# Mutating a minibinder against a rhodanese-like protein

The target was a rhodanese-like protein from Desulfurobacteriaceae.

Target sequence: MLKEKIMKMDIEFLASGGHKIGVDKFIELWKSGKAIMLDVRFKEEVNLCSFNFGINIPLDQLPQNLDKIPKDKLVATFCPEKIRATLAYAYLISEGFENVKILATSAADLADKIRPGLIRKLKESDR

Starting binder sequence: SFSVKAIKDIIISFVDLDKKDEELIEQFLARILEKNKLSAEDAIKLALLLVVELAEAYYGDDSLSKEEVRALRDFVKSRFGDEFEEEEDD

This is the structural model for those sequences.
């Protein structure tokens, strides 16, 4: 049940960070095709700096675009200052998404992970 | 029986929201509550999620310990305990 997932967000779940995923683990799952980022920044922000780990649905457009979000992958919600990603997380849980986490990163930390070393590793895995 | 105002009032007890963030939270809580008839307990859990993440955003990572999160839950439950008990779920 949709409400049951919110009901299971108890104190130990929140205190342990059960609602969050770190950047390193996210990139690992993303590389294997098991995770995507849901970037809830405004399109203007994404036009200035795109991370390309998934899809962009600005937070105010999220209720009308749920059909664009895959249910067979981990959906990691992202924005640079947590509030929008947290609201997206709570909303998706309330709408029945089962595999959702908040991507626990700053924009700077995320940018650090996409340096040329990652590009080289991606090309090597194509063998 | 939980309102957007009640959840927002819990949040601003712990985090000094600027007006932009306050309006965004209020609007999105209204959407969640409109589609989901949350019990008082579930509304408290949603408020706790928001307080934890907002405190980290405003005051830094690890700004709340596990004990502080427990104290927060107990405070919120005490304030809305009557509404929680009125649900009477088995």
């Amino acid at each position: 049940m949709l409400k049951e997932k919110i009901m299971k967000m108890d104190i130990e779940f929140l205190a342990s960070g059960g609602h969050k995923i770190g950047v390193d683990k996210f990139i690992e799952l993303w590389k294997s095709g098991k995770a995507i980022m849901l970037d809830v920044r405004f399109k203007e922000e994404v036009n200035l700096c795109s991370f390309n780990f998934g899809i962009n649905i600005p937070l105010d457009q999220l209720p009308q675009n749920l059909d664009k979000i895959p249910k067979d992958k981990l959906v990691a919600t992202f924005c640079p200052e947590k509030i929008r990603a947290t609201l997206a997380y709570a909303y998706l849980i309330s709408e029945g998404f089962e595999n959702v986490k908040i991507l626990a990163t700053s924009a700077a930390d995320l940018a650090d992970k996409i340096r040329p070393g990652l590009i080289r590793k991606l090309k090597e895995s194509d063998r | 029986s939980f309102s957007v105002k009640a959840i927002k009032d819990i949040i601003i007890s712990f985090v000094d929201l600027d007006k932009k963030d306050e309006e965004l939270i209020e609007q999105f809580l209204a959407r969640i509550l409109e589609k989901n008839k949350l019990s008082a307990e579930d509304a408290i859990k949603l408020a706790l999620l928001l307080v934890v993440e907002l405190a980290e955003a405003y005051y830094g990572d690890d700004s709340l310990s596990k004990e502080e999160v427990r104290a927060l839950r107990d405070f919120v439950k005490s304030r809305f305990g009557d509404e929680f008990e009125e649900e009477e779920d088995d």

Every structure and outcome here was predicted, and none rests on a binding measurement.

## Trial 1: Tyr59Leu

Tyr59Leu ranked far higher than the starting binder and became the parent sequence, the base for further mutations. Neither side chain at this helix 3 position held a steady target contact. Elsewhere, binder Leu29 gained packing against target Leu87 and binder Leu38 against target Lys3, while some other contacts disappeared. The smaller residue may have let the helices settle differently, but no direct contact explained the gain.

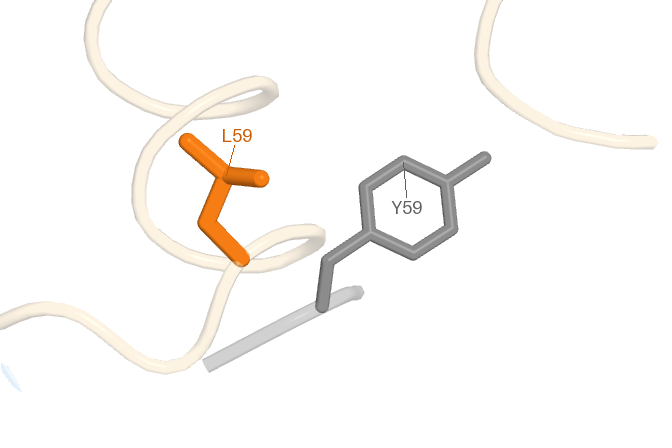
Tyr59Leu, with the old side chain gray and the new one orange; target residues, blue in other close-ups, are too distant to appear. Dashes in these pictures mark polar contacts in a single prediction; the text counts only contacts that most of the models share.

## Trial 2: Asp42Ser + Glu53Asp + Leu64Phe

This combination ranked lower than the parent sequence and was dropped. In helix 3, Ser42 gave up a salt bridge to target Lys3, and the shorter Asp53 hydrogen-bonded to target Thr86 instead of His19. Loop residue 64 only grazed target Ala15 in either form. Either lost polar interaction could have contributed.

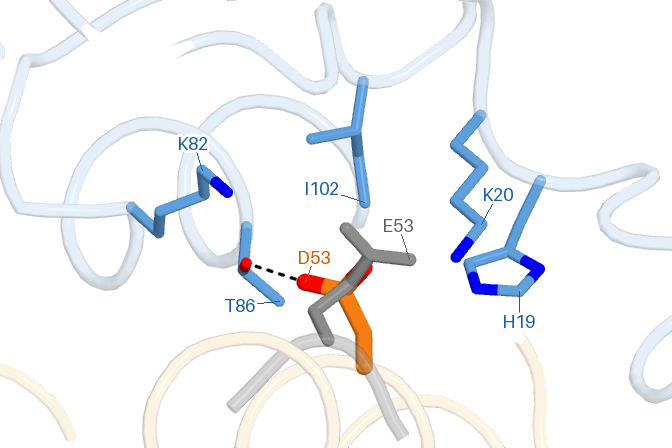
Glu53Asp among target His19, Lys20, Lys82, Thr86 and Ile102.

## Trial 3: Val52Ala + Glu53Lys

By the model, this helix 3 pair was far less likely to bind, so the parent sequence stayed. Ala52 lost valine's light touch on target Leu14 and His19. Lys53 still lay against target His19 but lacked the hydrogen bond. A positive charge near target Lys20 and Lys82 was plausibly unfavorable, although it was not tested alone.

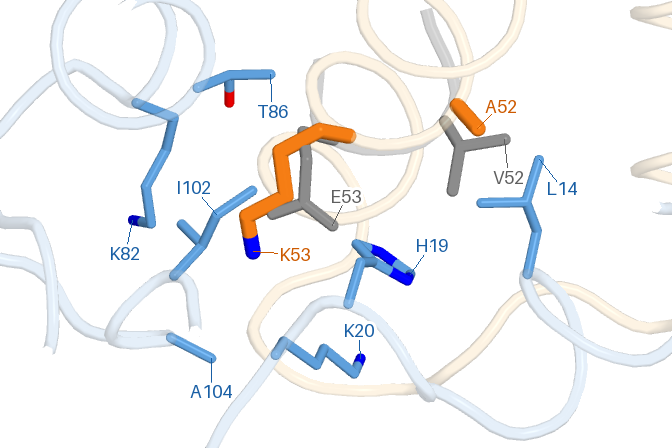
Val52Ala + Glu53Lys near target Leu14, His19, Lys20, Lys82, Thr86 and Ile102.

## Trial 4: Phe28Leu

Phe28Leu ranked about level with the parent sequence and was not adopted. From helix 2, phenylalanine had spanned target Leu59, Leu62, Pro63, Leu87 and Tyr91, whereas leucine reached only Leu59 and Tyr91 of that patch. A smaller hydrophobic side chain apparently sufficed, so lost contacts did not automatically mean a lower rank.

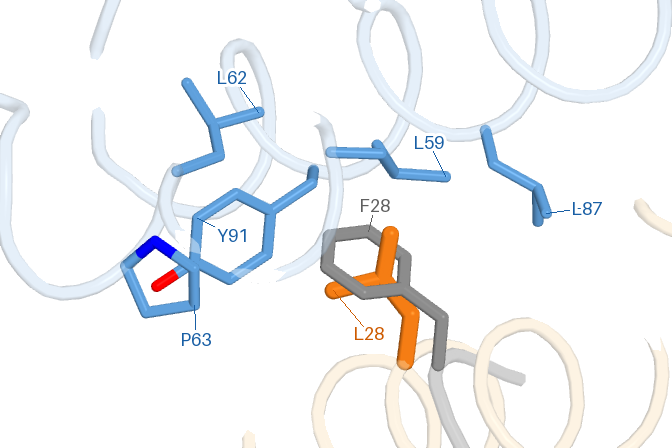
Phe28Leu beside target Leu59, Leu62, Pro63, Leu87 and Tyr91.

## Trial 5: Leu17Tyr

Leu17Tyr left the ranking essentially unchanged, and the parent sequence was retained. The larger ring let this loop position rest on target Ile83, which leucine had only brushed. Binder Lys45 meanwhile lost its packing with target Met7, and the added hydrophobic contact brought no net benefit.

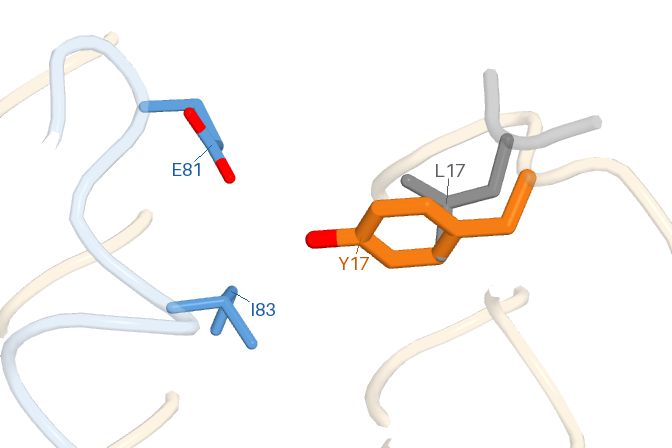
Leu17Tyr with target Glu81 and Ile83.

## Trial 6: Glu56Asp

Glu56Asp, in helix 3, ranked lower and was set aside. Aspartate kept the salt bridge to target Lys20 and added one to target Lys82, so its own contacts did not explain the decline. Farther away, binder Val69 lost contact with target Leu14. Since the charge was unchanged, glutamate's longer reach may have allowed a better overall fit.

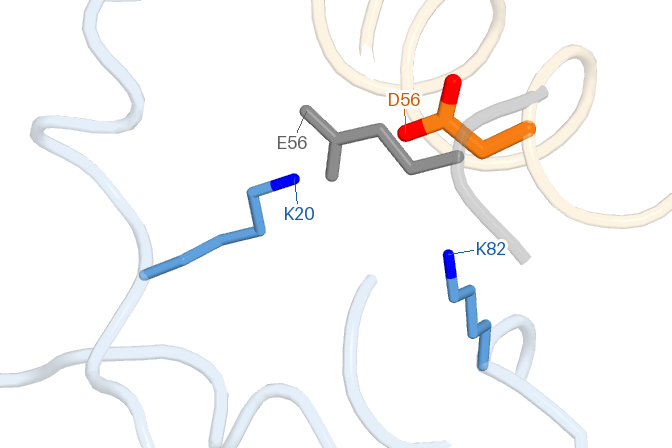
Glu56Asp with target Lys20 and Lys82.

## Trial 7: Leu29Glu

Leu29Glu made the binder far less likely to bind, by the model, and was discarded. The helix 2 leucine had nestled against target Leu87, while glutamate found no stable partner on the target. The likely cost was losing hydrophobic packing and placing a charge, which prefers water, beside a nonpolar surface.

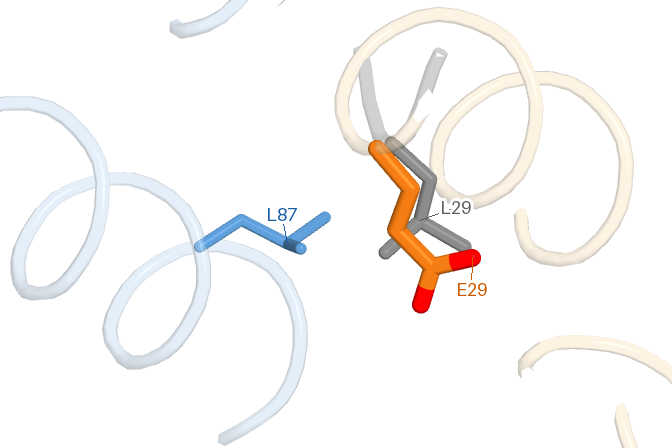
Leu29Glu next to target Leu87.

## Trial 8: Lys35Asn + Arg73Ile

Together these mutations ranked lower, and neither was kept. Lys35 in helix 2 had formed a salt bridge with target Glu95, which the short, neutral asparagine scarcely reached. In helix 4, Ile73 preserved arginine's contact with target Ile11. The missing charge pair was a reasonable suspect, though binder Leu29 also lost its packing with target Leu87.

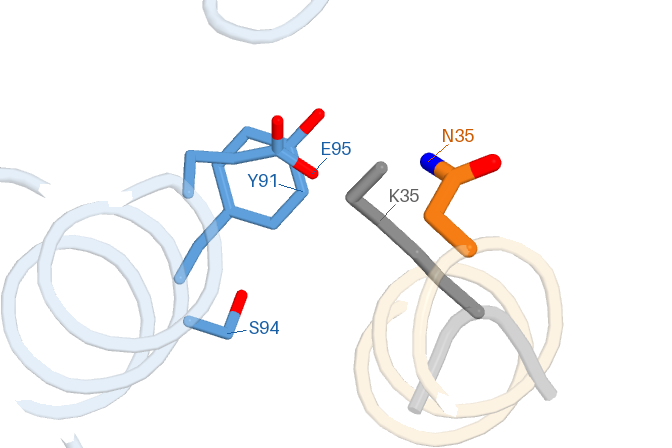
Lys35Asn near target Tyr91, Ser94 and Glu95.

## Trial 9: Leu29Thr + Asn36Tyr + Leu50Phe

The triple mutant ranked lower and did not replace the parent sequence. Tyr36 in helix 2 added a hydrogen bond to the backbone of target Ser94, and Phe50 in helix 3 extended to target Ile83. However, the small, polar Thr29 lost contact with target Leu87. That echoed trial 7, without proving which mutation was responsible.

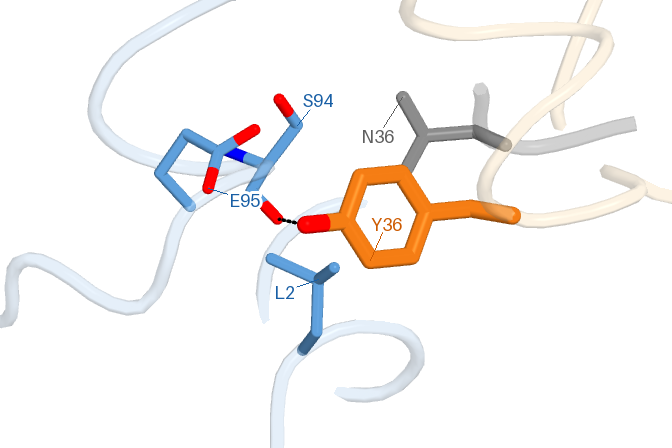
Asn36Tyr with target Leu2, Ser94 and Glu95.

## Trial 10: Leu46Val + Glu56Gln

The model judged this helix 3 pair less likely to bind, and it was dropped. Val46 lost a marginal contact with target Ala90. Gln56 had glutamate's length without its charge, leaving a hydrogen bond to target Lys20 in place of the salt bridge. This suggested that charge mattered at 56, although Val46 could have shared the blame.

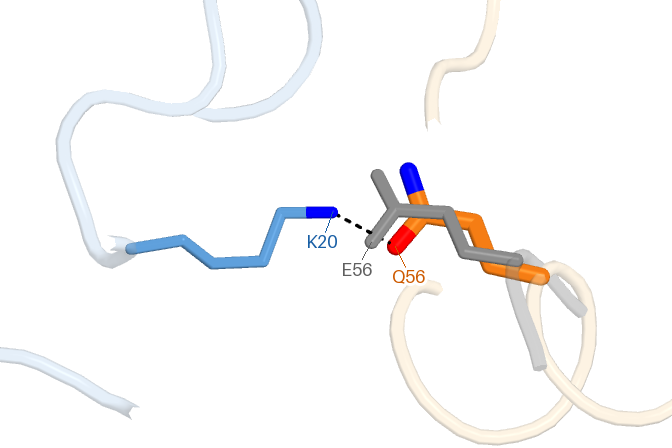
Glu56Gln beside target Lys20.

## Trial 11: Asp42Met + Val69Ile

This pair ranked higher and became the parent sequence. In helix 3, Met42 traded the salt bridge with target Lys3 for packing across target Lys3, Ile6 and Met7, a largely nonpolar surface suited to a flexible hydrophobic chain. In helix 4, the slightly larger Ile69 kept valine's partners, target Ile11, Leu14 and Ala15. Better hydrophobic coverage at either site could have explained the gain.

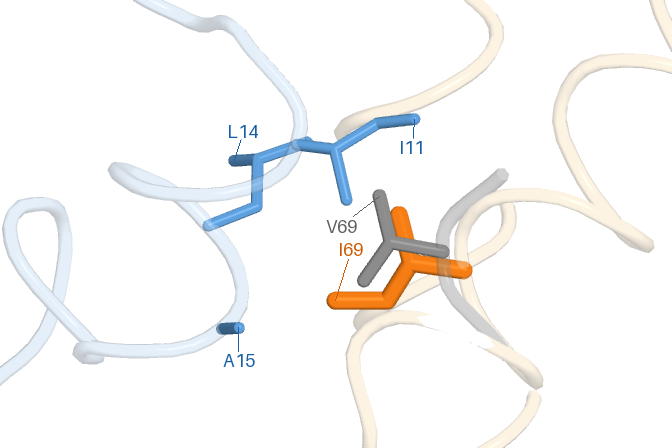
Val69Ile against target Ile11, Leu14 and Ala15.

## Trial 12: Met42Tyr + Lys45Leu + Leu49Val

These mutations ranked far lower and were rejected. The original residues had lined one face of helix 3, together covering target Lys3, Ile6, Met7, His19, Thr86 and Tyr89. The mutant could not be placed reliably on the target, so its contacts were unknown. Reshaping successive helical turns may have spoiled the fit of the whole face.

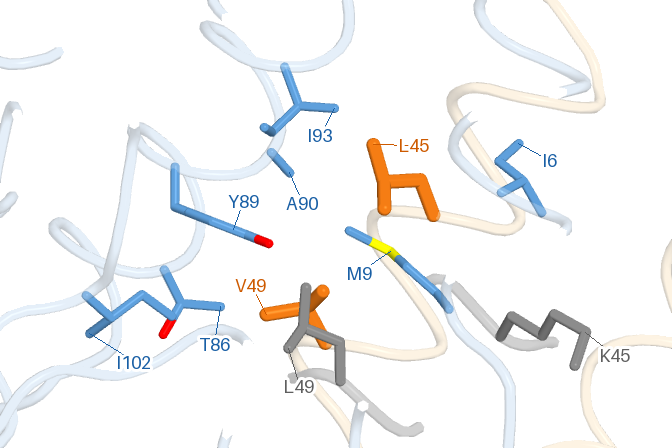
Lys45Leu + Leu49Val with target Ile6, Met9, Thr86, Tyr89 and neighbors.

## Trial 13: Phe28Leu + Glu56Asp

Combining these previously tried mutations gave a lower rank, and the parent sequence stood. Leu28 lost contact with target Leu62 and Pro63, while Asp56 again paired with target Lys20 and Lys82. Their separate results in trials 4 and 6 pointed to Asp56 as the likelier cause.

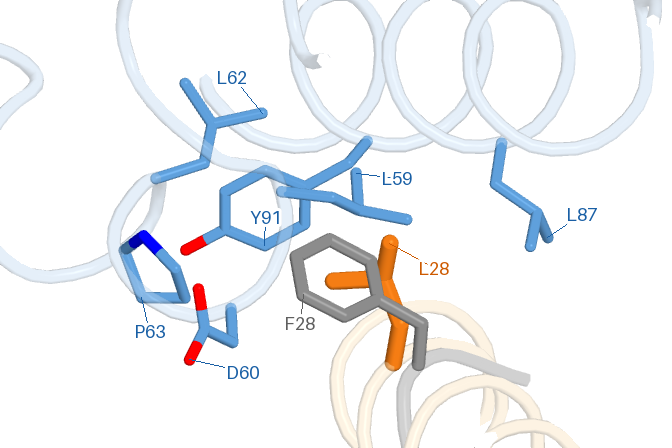
Phe28Leu among target Leu59, Asp60, Leu62, Pro63, Leu87 and Tyr91.

## Trial 14: Lys35Arg + Ile69Glu + Arg73Ile

This variant was far less likely to bind, by the model, and went no further. Glu69 lost target Ile11 and Leu14, retaining only Ala15, while Ile73 still met target Ile11. Arg35 hydrogen-bonded to target Tyr91 instead of pairing with Glu95. The whole binder shifted, and its Phe28 left target Leu62 and Pro63. Putting a charge against the hydrophobic patch facing residue 69 was a plausible cause, but was not isolated.

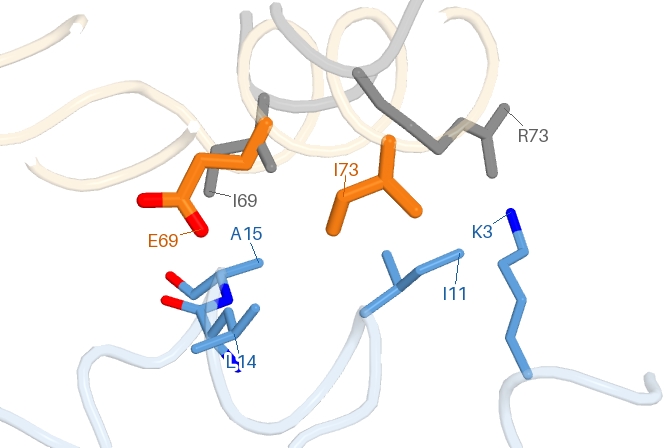
Ile69Glu + Arg73Ile with target Lys3, Ile11, Leu14 and Ala15.

## Trial 15: Lys45Arg

Lys45Arg ranked about the same as the parent sequence and did not displace it. In helix 3, arginine maintained the packing against target Ile6 and Met7 and added a hydrogen bond to the latter's backbone. Such bonds compete with water, which may explain why this one made little difference.

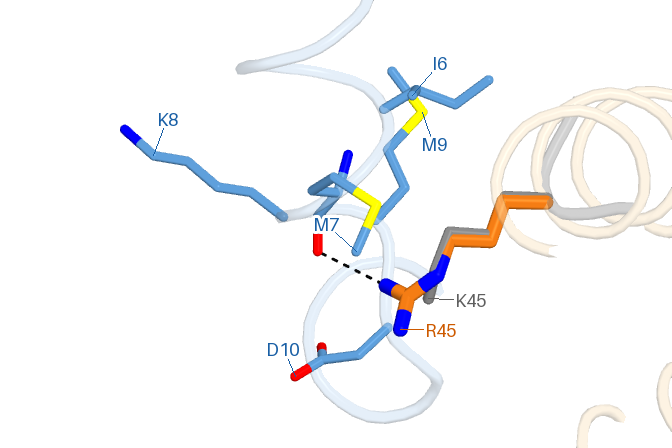
Lys45Arg alongside target Ile6, Met7, Lys8, Met9 and Asp10.

## Trial 16: Lys45Arg + Glu53Thr + Asp90Asn

This set ranked higher, and all three mutations entered the parent sequence. Arg45 repeated its bond to the backbone of target Met7, and terminal residue 90 had no lasting target contact in either form. Thr53 only skimmed the target, surrendering glutamate's hydrogen bond to target His19 and salt bridge to target Lys82. Binder Glu56 now bonded to target His19 instead.

Because Lys45Arg alone had been neutral, the gain probably involved the other mutations. Threonine may have made room for Glu56, but it was never tested alone.

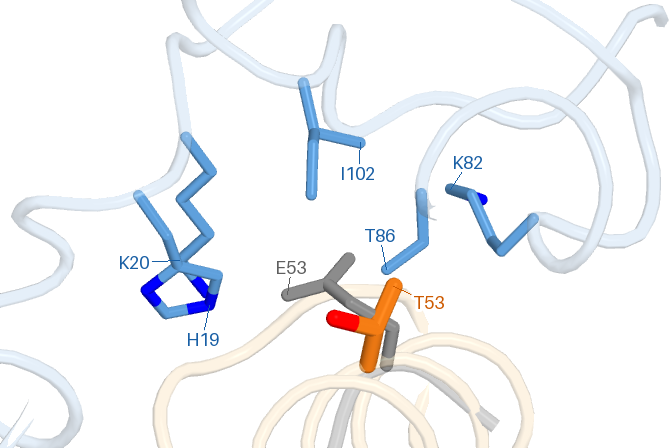
Glu53Thr among target His19, Lys20, Lys82, Thr86 and Ile102.

## Trial 17: Phe28Met + Ile32Trp + Glu56Gln

The resulting design ranked far lower and was discarded. In helix 2, Met28 lost target Leu62, Pro63 and Leu87, while the bulky Trp32 added target Ala90 and binder Leu29 parted from target Leu87. Gln56 lost the bond to target His19 and held target Lys20 only by a hydrogen bond. Both the hydrophobic and polar regions were disturbed, and either could have mattered.

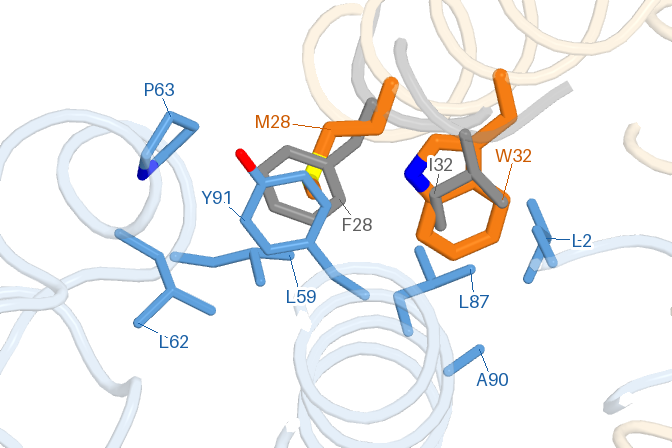
Phe28Met + Ile32Trp near target Leu59, Leu62, Pro63, Leu87, Ala90 and Tyr91.

## Trial 18: Ile11Gln + Glu41Ser + Arg73Tyr

By the model, this trio was far less likely to bind, and it was not carried forward. Binder Gln11 in helix 1 lost a faint contact with target Ile83, as binder Tyr73 did with target Ile11. Ser41 in helix 3 still touched target Met7. These small interface changes did not explain so large a drop; the binder's own fold may have suffered.

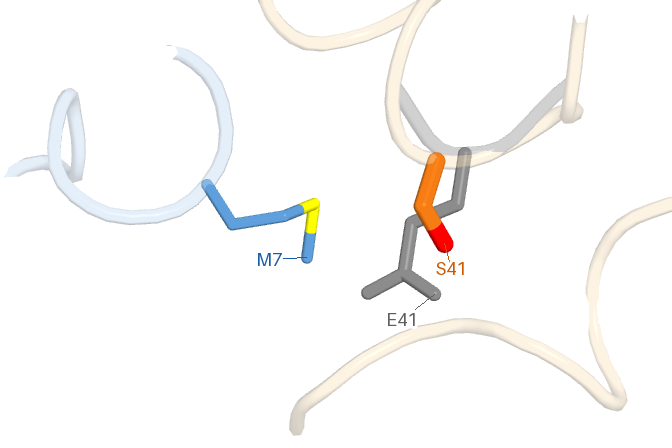
Glu41Ser beside target Met7.

## Trial 19: Leu17Gly + Lys35Arg + Leu64Ile

This combination ranked far lower, leaving the parent sequence in place. Arg35 kept the salt bridge to target Glu95, Ile64 still grazed target Ala15, and Gly17 lost only a light contact with target Ile83. The contacts offered little explanation, though glycine might have loosened its loop.

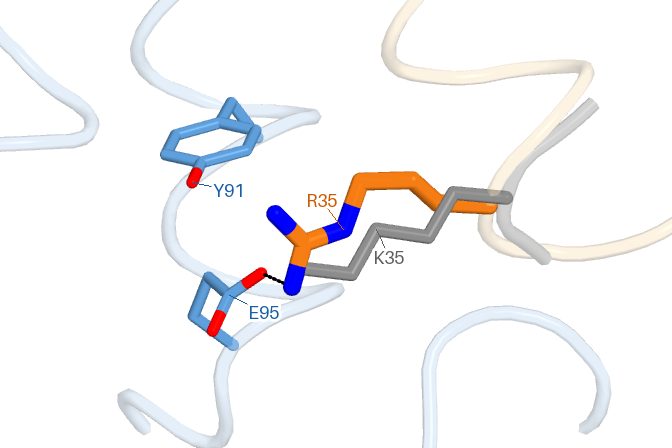
Lys35Arg with target Tyr91 and Glu95.

## The final design

The best design came from trial 16 and ranked far higher than the start, with a confidently predicted interface. It carried Asp42Met + Lys45Arg + Glu53Thr + Tyr59Leu + Val69Ile + Asp90Asn.

Final sequence: SFSVKAIKDIIISFVDLDKKDEELIEQFLARILEKNKLSAEMAIRLALLLVVTLAEAYLGDDSLSKEEIRALRDFVKSRFGDEFEEEEDN

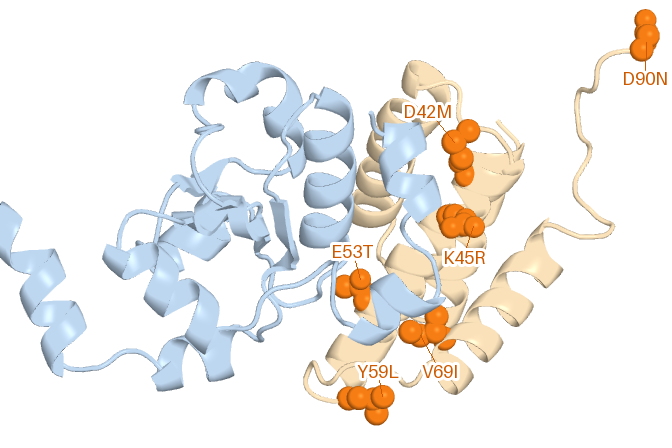
The final complex, with the target pale blue, the binder pale orange and the mutated side chains as orange spheres.

## What the predictions favored

The predictions favored hydrophobic contacts from three binder helices. On helix 2, these were Leu29 against target Leu87 and phenylalanine at 28 against target Leu59 and Tyr91, with leucine tolerated there. On helix 3, Met42 covered target Ile6 and Met7, lysine or arginine served at 45, and Leu49 met target His19, Thr86 and Tyr89. On helix 4, a branched nonpolar residue at 69 suited target Ile11, Leu14 and Ala15. Away from direct contact, leucine was strongly preferred to tyrosine at binder position 59.

The favored polar arrangement paired binder Glu56 with target Lys20 and His19, alongside a small, neutral Thr53, and binder Lys35 with target Glu95.

Single mutations argued against glutamate at 29 and a shorter acid at 56. Combined mutations warned, less conclusively, against a charge at 69, lysine at 53, a neutral residue at 56, replacing Lys35, or reshaping 42, 45 and 49 together. An extra contact alone was no guarantee of stronger predicted binding.